Mutating a minibinder against a DUF2384 domain-containing protein

The target is a DUF2384 domain-containing protein from Geobacteraceae.

Target sequence: MSEDTRKEIFDAWGLTNDQRCRLLGLSPGSRASINEYATGKRPLPMKPDIVARTLHIATIYEILHASNLKRPDLADKWPTTPSIDLNGNRPVDLMQSLEMLARIRRWMESMSAY

Starting binder: MLEEKLEKAVKYLKEFGEVDLIKIWVPGGYVLNFYKEKDENDEEPKLIIALQKIEKGKVLEIVEEVSIEEISPELLQEFFEKKKKILEKEKQ

The two are predicted to dock like this:
Amino acid sequence: MSEDTRKEIFDAWGLTNDQRCRLLGLSPGSRASINEYATGKRPLPMKPDIVARTLHIATIYEILHASNLKRPDLADKWPTTPSIDLNGNRPVDLMQSLEMLARIRRWMESMSAY
Amino acid sequence: MLEEKLEKAVKYLKEFGEVDLIKIWVPGGYVLNFYKEKDENDEEPKLIIALQKIEKGKVLEIVEEVSIEEISPELLQEFFEKKKKILEKEKQ
């Protein structure tokens, strides 16, 4: 997944720079580093866990847009909207945990009936 | 259980007037979306219930407008079962 594609997904979801870094598994030591990762000005480290997070995020994005045929804007609201399926939690808050990010991706794939 | 999720959805729709989206994922490739829709020609928001079936990258959808005053968990369960049968008959 390219830096431009990652930024477009995070822009569509309306995520803060801190949320973007947490979803990617990054712990930058300064506000400037946070901004550079969040905007794609700094390339991601090619670590397996960071690569896995980007793949989970892309899959979740694709399934969300398939689940809102006429309202893609509503697909983009799901990560920041409290979810009945997730016991009232916002998906983005749970997705900061790698375990929960992977569980949400697997759950959404299973619900998509392939 | 879908029944419990529908009870919560009805509660949210009746108690929280600014709910933009309620989405419920149902096993078998179904998604229920509840949302309000404003039209420039319609001055009052409509409550929209959309049932989607997602299968092999294809999406089928049935949409219905409903009255918030008339919704109940039982009505939504009945809507789901009835429209699910229609979607199953429309296989591609």

All structures and binding outcomes here are computer predictions, not measurements.

Round 1. The change is K23P/N33Q/Q52I, and the binder's predicted hold on the target is far looser. In the starting design, our first reference, all three binder residues hydrogen-bond to target S67, and K23 also reaches target N68 and W78. The variant has no reliable placement. Proline is my suspect, since it removes the lysine side chain and fits poorly in a strand, but the mutations cannot be separated.

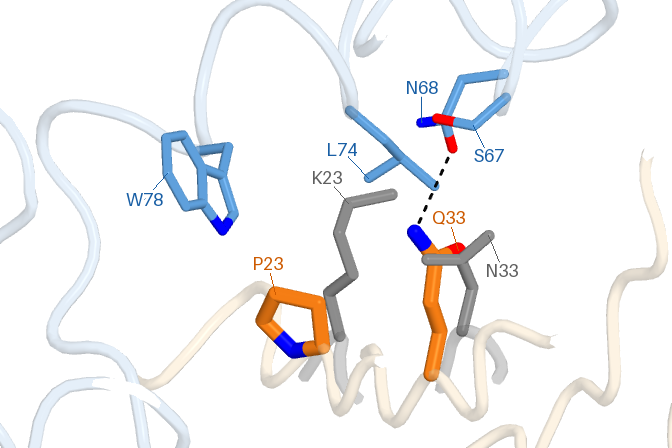
K23P and N33Q near target S67, N68, L74 and W78, with old side chains gray, new ones orange and target residues blue. Throughout, dashed lines are the polar contacts of just the one model drawn; some don't hold up in repeat predictions, and the text doesn't count them.

Round 2. Q52I/E70D/S72T is expected to raise affinity, and becomes the reference. On the binder's third strand, I52 gives up glutamine's hydrogen bond to the target S67 backbone but still rests against that residue. Binder loop positions 70 and 72 make no lasting contact before or after, while binder D20 and E61 now lean on target K77 and K70. Isoleucine suits a strand and may help, though it is not tested alone.

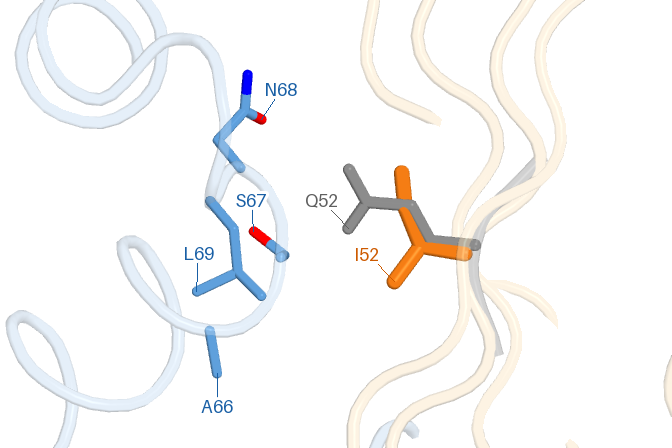
Q52I beside target A66, S67, N68 and L69.

Round 3. With G29K/V31A/Y35M in place, the binder plausibly binds much worse, and the reference stands. These positions share its second strand: G29 pairs backbone to backbone with target M111, V31 touches target S67, and Y35 lies against target R71 and L74. No convincing complex emerges, so I can only speculate that a smaller side chain at 31 and a missing ring at 35 weaken the packing.

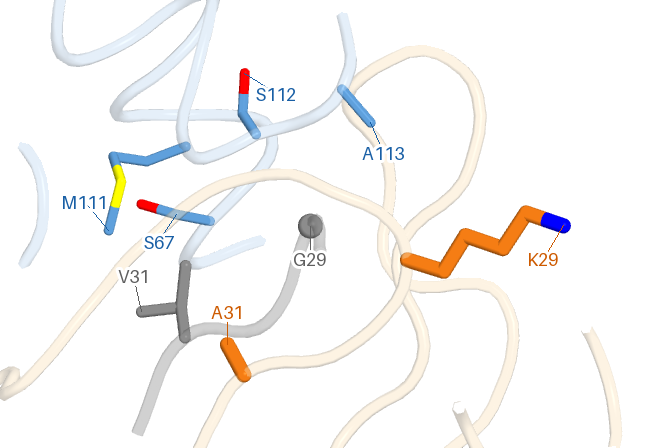
G29K and V31A laid onto the earlier design's pose, near target S67, M111, S112 and A113.

Round 4. The K23E/P27D/I52V variant is predicted to lose a great deal of affinity, and is dropped. In the reference, binder K23 hydrogen-bonds to target S67 and N68 and lies against W78, binder P27 meets target M111, and binder I52 meets target S67. The variant's position is uncertain. Glutamate cannot donate lysine's hydrogen bonds, and aspartate is a poor partner for methionine, so either could contribute.

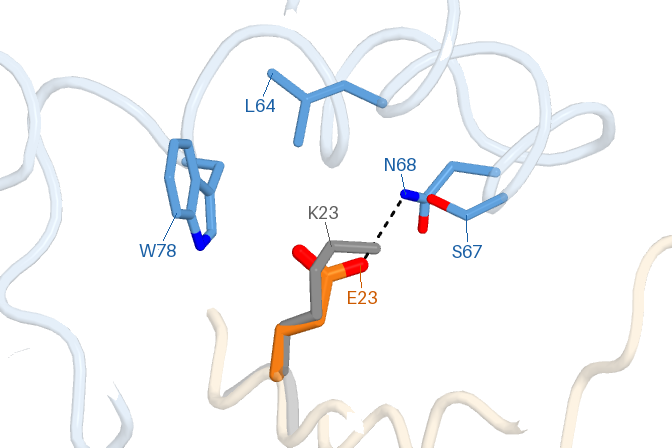
K23E among target L64, S67, N68 and W78.

Round 5. The bottom line on K5E/P27E/V31L/E55Q is much poorer predicted binding, so none is kept. K5, on the binder's first helix, normally touches target I84 and forms a salt bridge with D85. Glutamate would oppose that charge, and binder E27 would bring an acid toward target M111. Binder V31 meets target S67, while E55 only grazes the target. Without a dependable pose, the electrostatic explanation remains an inference.

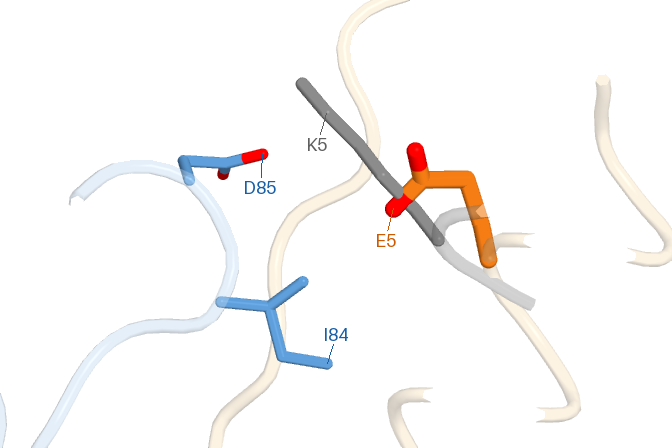
K5E next to target I84 and D85.

Round 6. The change is K23S/N33Q/Y35F/E55H, and the predicted hold is looser, leaving the reference unchanged. Binder S23 loses lysine's hydrogen bonds to target S67 and N68 and only brushes W78 and D85. Binder Q33 keeps a bond to target N68 but loses the one to S67. Binder F35 still covers target R71 and L74, and H55 remains peripheral. Serine's short reach seems the likeliest cost.

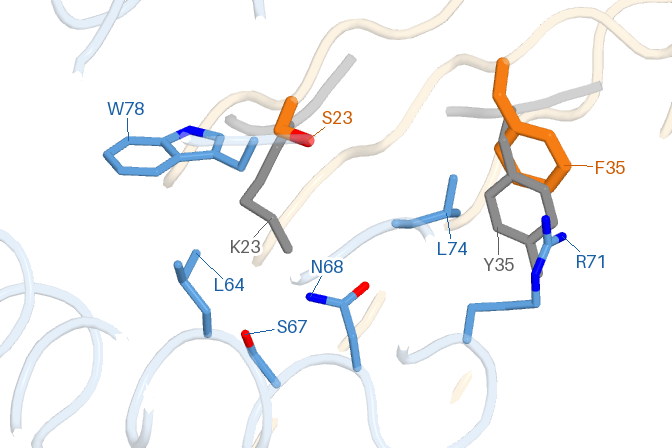
K23S and Y35F with target L64, S67, N68, R71, L74 and W78.

Round 7. D20G/V26I is expected to lower affinity and is set aside. Binder D20 sits in a loop and forms a salt bridge with target K77, whereas glycine makes no stable contact. Binder position 26 only skims target M111 with either side chain. The lost charge pair, perhaps with added loop flexibility, is the natural explanation.

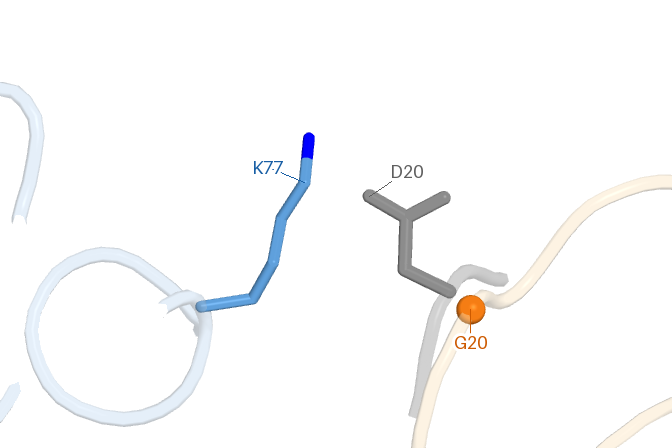
D20G opposite target K77.

Round 8. With K23F/K56R in place, the binder plausibly binds far worse, so we keep the reference. Binder K56 is a loop residue that hardly reaches target A113, which points suspicion at position 23. Phenylalanine could in principle pack against target W78, but it is broad and cannot replace lysine's hydrogen bonds to S67 and N68. No trustworthy pose is available to check this.

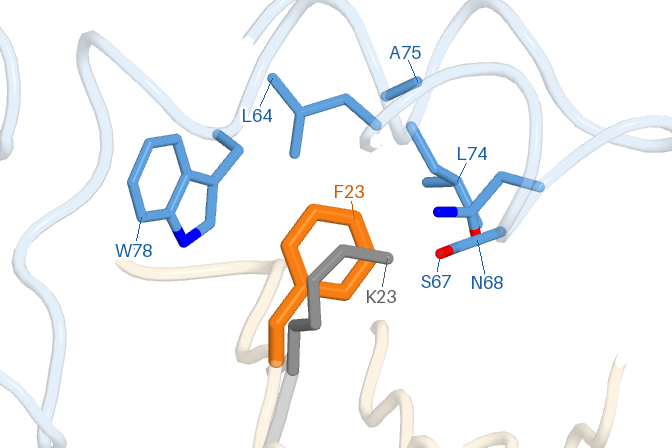
K23F surrounded by target L64, S67, N68, L74, A75 and W78.

Round 9. The K23F/Y35K variant is predicted to lose much of its affinity and is also dropped. Again the binder finds no clear seat. Besides removing K23, it replaces the ring that lies on target R71 and L74 with a positive charge, probably unwelcome beside arginine. Two large losses now share K23F, which strengthens the case against it without isolating it.

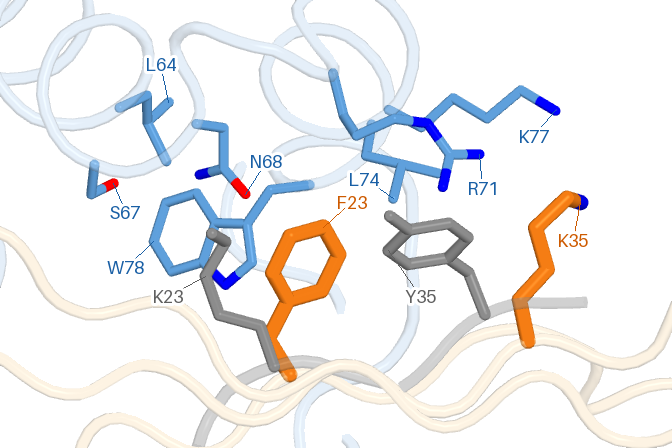
K23F and Y35K near target S67, N68, R71, L74, K77 and W78.

Round 10. For V31W/I52D, the bottom line is much poorer predicted binding, and the reference stays. Binder V31 and I52 sit on neighboring strands, both against target S67. Tryptophan may be too large here, and aspartate would be costly to shield from water without a charged partner. The complex is too uncertain to distinguish these possibilities.

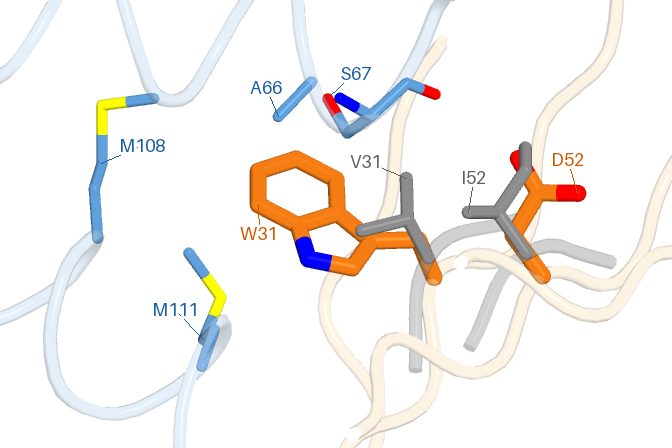
V31W and I52D near target A66, S67, M108 and M111.

Round 11. The change is K5R/V26Y/E37D, and the predicted hold is looser, so it goes no further. Binder R5 retains the salt bridge to target D85 and the contact with I84, and Y26 only skims target M111, as valine does. The clear difference is on the binder's second strand, where E37 pairs with target R71 but D37 does not. Aspartate, one methylene shorter, probably cannot reach.

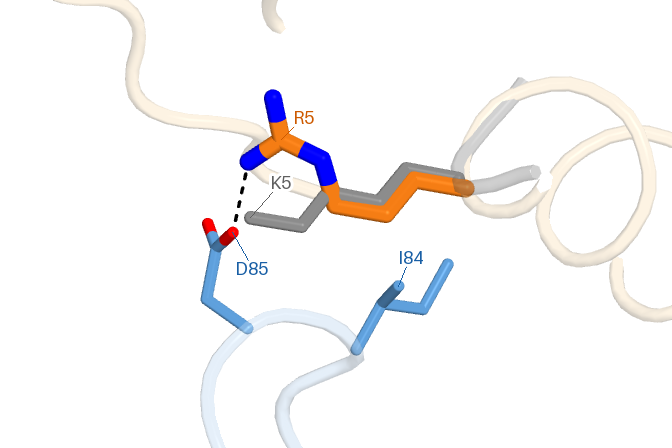
K5R beside target I84 and D85.

Round 12. Y12W/V26I is expected to raise affinity and becomes the reference. On the binder's first helix, Y12 touches only target I84, while the larger indole spreads across P82, I84 and G88 of that loop. Binder L21 also picks up target W78. I26 remains marginal at target M111 and also appeared in the losing round 7, so broader coverage by tryptophan is the likelier source of the gain.

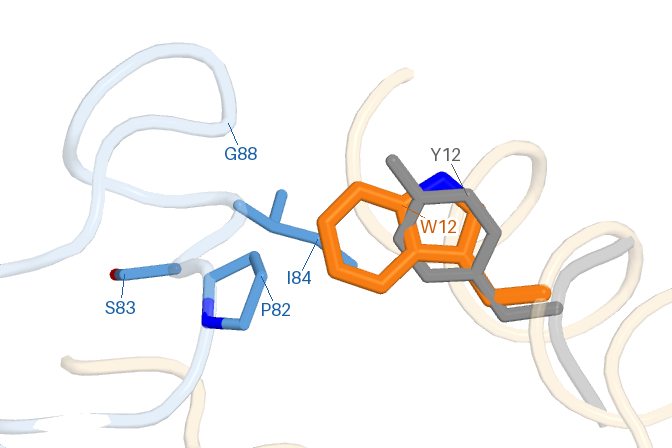
Y12W against target P82, S83, I84 and G88.

Round 13. With L21K/Y35A/I54L in place, the binder plausibly binds much worse, and the reference holds. Binder L21 lies on target L74 and W78; lysine keeps L74, loses W78 and brings its charge close to target R71. Binder A35 no longer reaches R71, and L54 loses target Y114 while keeping A66, S67 and S112. The salt bridge from binder D20 to target K77 also disappears. Repulsion and thinner packing probably act together.

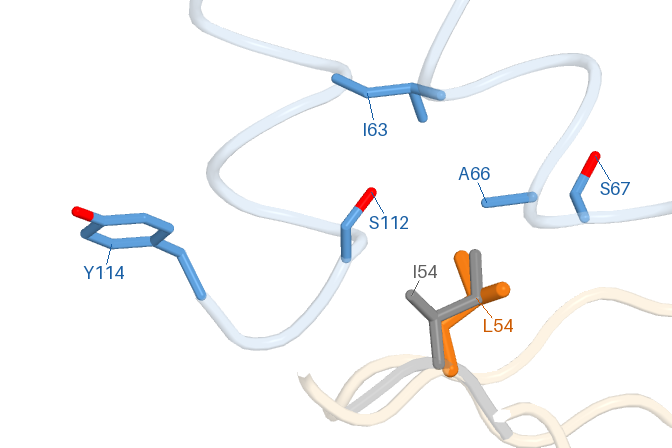
I54L near target I63, A66, S67, S112 and Y114.

Round 14. The G29L/V31L/N33Q/V59L variant is predicted to gain affinity, and takes over as the reference. Binder L29 trades glycine's backbone bond to target M111 for packing against S112 and A113. On the fourth strand, binder L59 keeps target L69 and shifts from A66 to S67. Binder L31 only grazes target S67, and Q33 bonds only to N68. Binder W12 gains target S83 and W25 gains L64, while L21 moves from target L74 and W78 to K77. New nonpolar contacts may outweigh the lost hydrogen bonds, including one from binder K23, but no single mutation earns the credit.

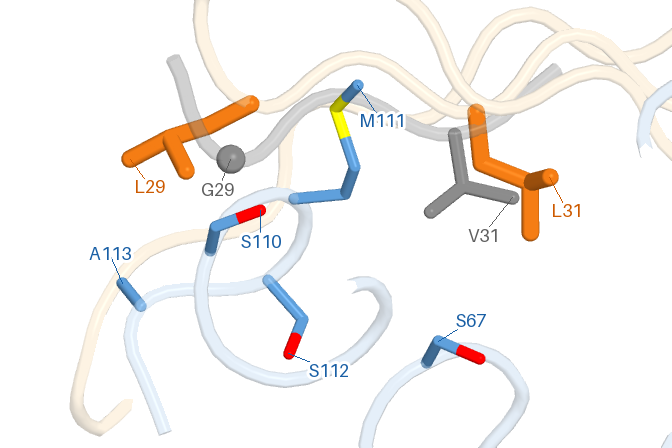
G29L and V31L beside target S67, S110, M111, S112 and A113.

Round 15. The bottom line on K5L/K23R/L29Y/L59F is far poorer predicted binding, so the reference is retained. Binder L5 cannot form the salt bridge to target D85. The other mutations enlarge binder residues already resting on the target: K23 on W78, L29 on S112 and A113, and L59 on S67 and L69. Crowding is conceivable, but no credible pose remains to show it.

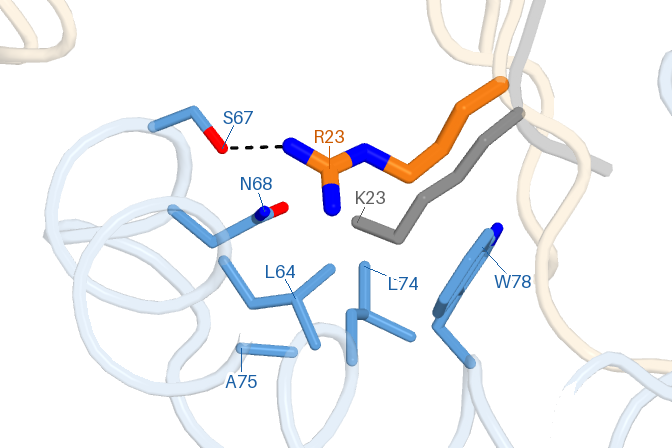
K23R among target L64, S67, N68, L74, A75 and W78.

Round 16. The change is K5I/K8Y/L59I/E61K, and the predicted hold is far looser, so it is discarded. The binder docks differently. Its positions 5 and 8 leave target I84, with I5 landing on target L74 and Y8 on L69 and R71. Binder I59 moves to target Y114, and K61 loses glutamate's faint contact with target K70. Losing the salt bridge to target D85 may help unseat the helix.

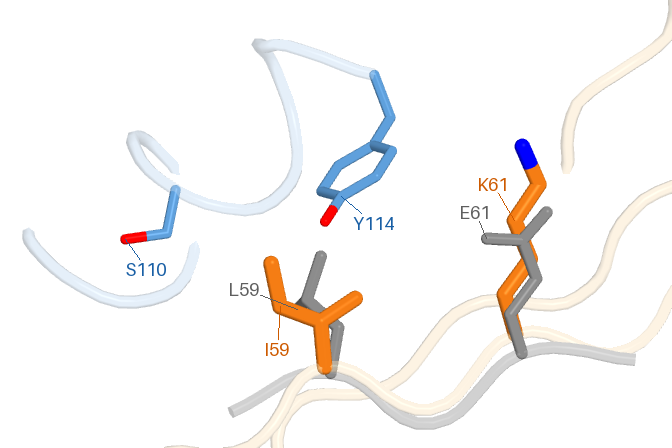
L59I and E61K near target S110 and Y114, with the old binder laid onto the new pose.

The best design comes from round 14 and carries Y12W/V26I/G29L/V31L/N33Q/Q52I/V59L/E70D/S72T. It has a confidently modelled interface and is predicted to bind far better than the start.

Final binder: MLEEKLEKAVKWLKEFGEVDLIKIWIPGLYLLQFYKEKDENDEEPKLIIALIKIEKGKLLEIVEEVSIEDITPELLQEFFEKKKKILEKEKQ

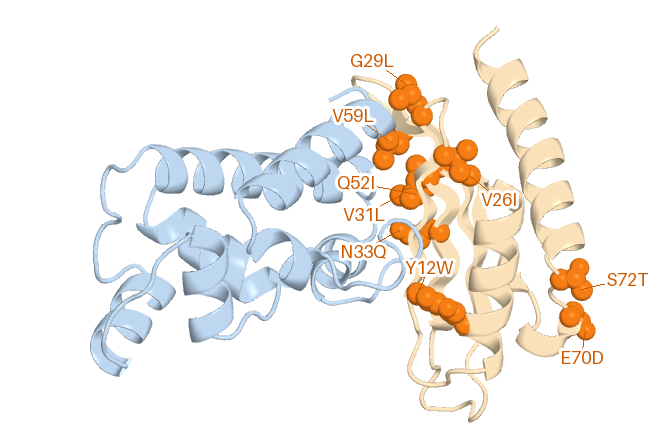
The whole final complex, with the target pale blue, the binder pale orange and side chains that differ from the start as orange spheres.

For this target, the predictions favor broad nonpolar packing bordered by complementary charges. Binder W25, never mutated, contacts target L64, W78, W107, M108 and M111 and makes a backbone hydrogen bond to D85. Tryptophan at binder position 12 covers the target loop around I84, supported by binder K8 and I22. Medium-sized aliphatic residues suit binder positions 29, 54 and 59, along target S67, L69, S112 and A113. Binder Q33 supplies a hydrogen bond to target N68, and an aromatic ring at 35 suits target L74.

The favored charges are a positive residue at binder position 5 for target D85, an acid at 20 for target K77, and the longer glutamate at 37 for target R71. Lysine is the safest choice at binder position 23, against target W78, since every variant replacing it fares worse, though always alongside other mutations. With the same caveat, the predictions discourage acids at binder positions 27 and 52, tryptophan at 31, and lysine at 21 or 35, close to target R71.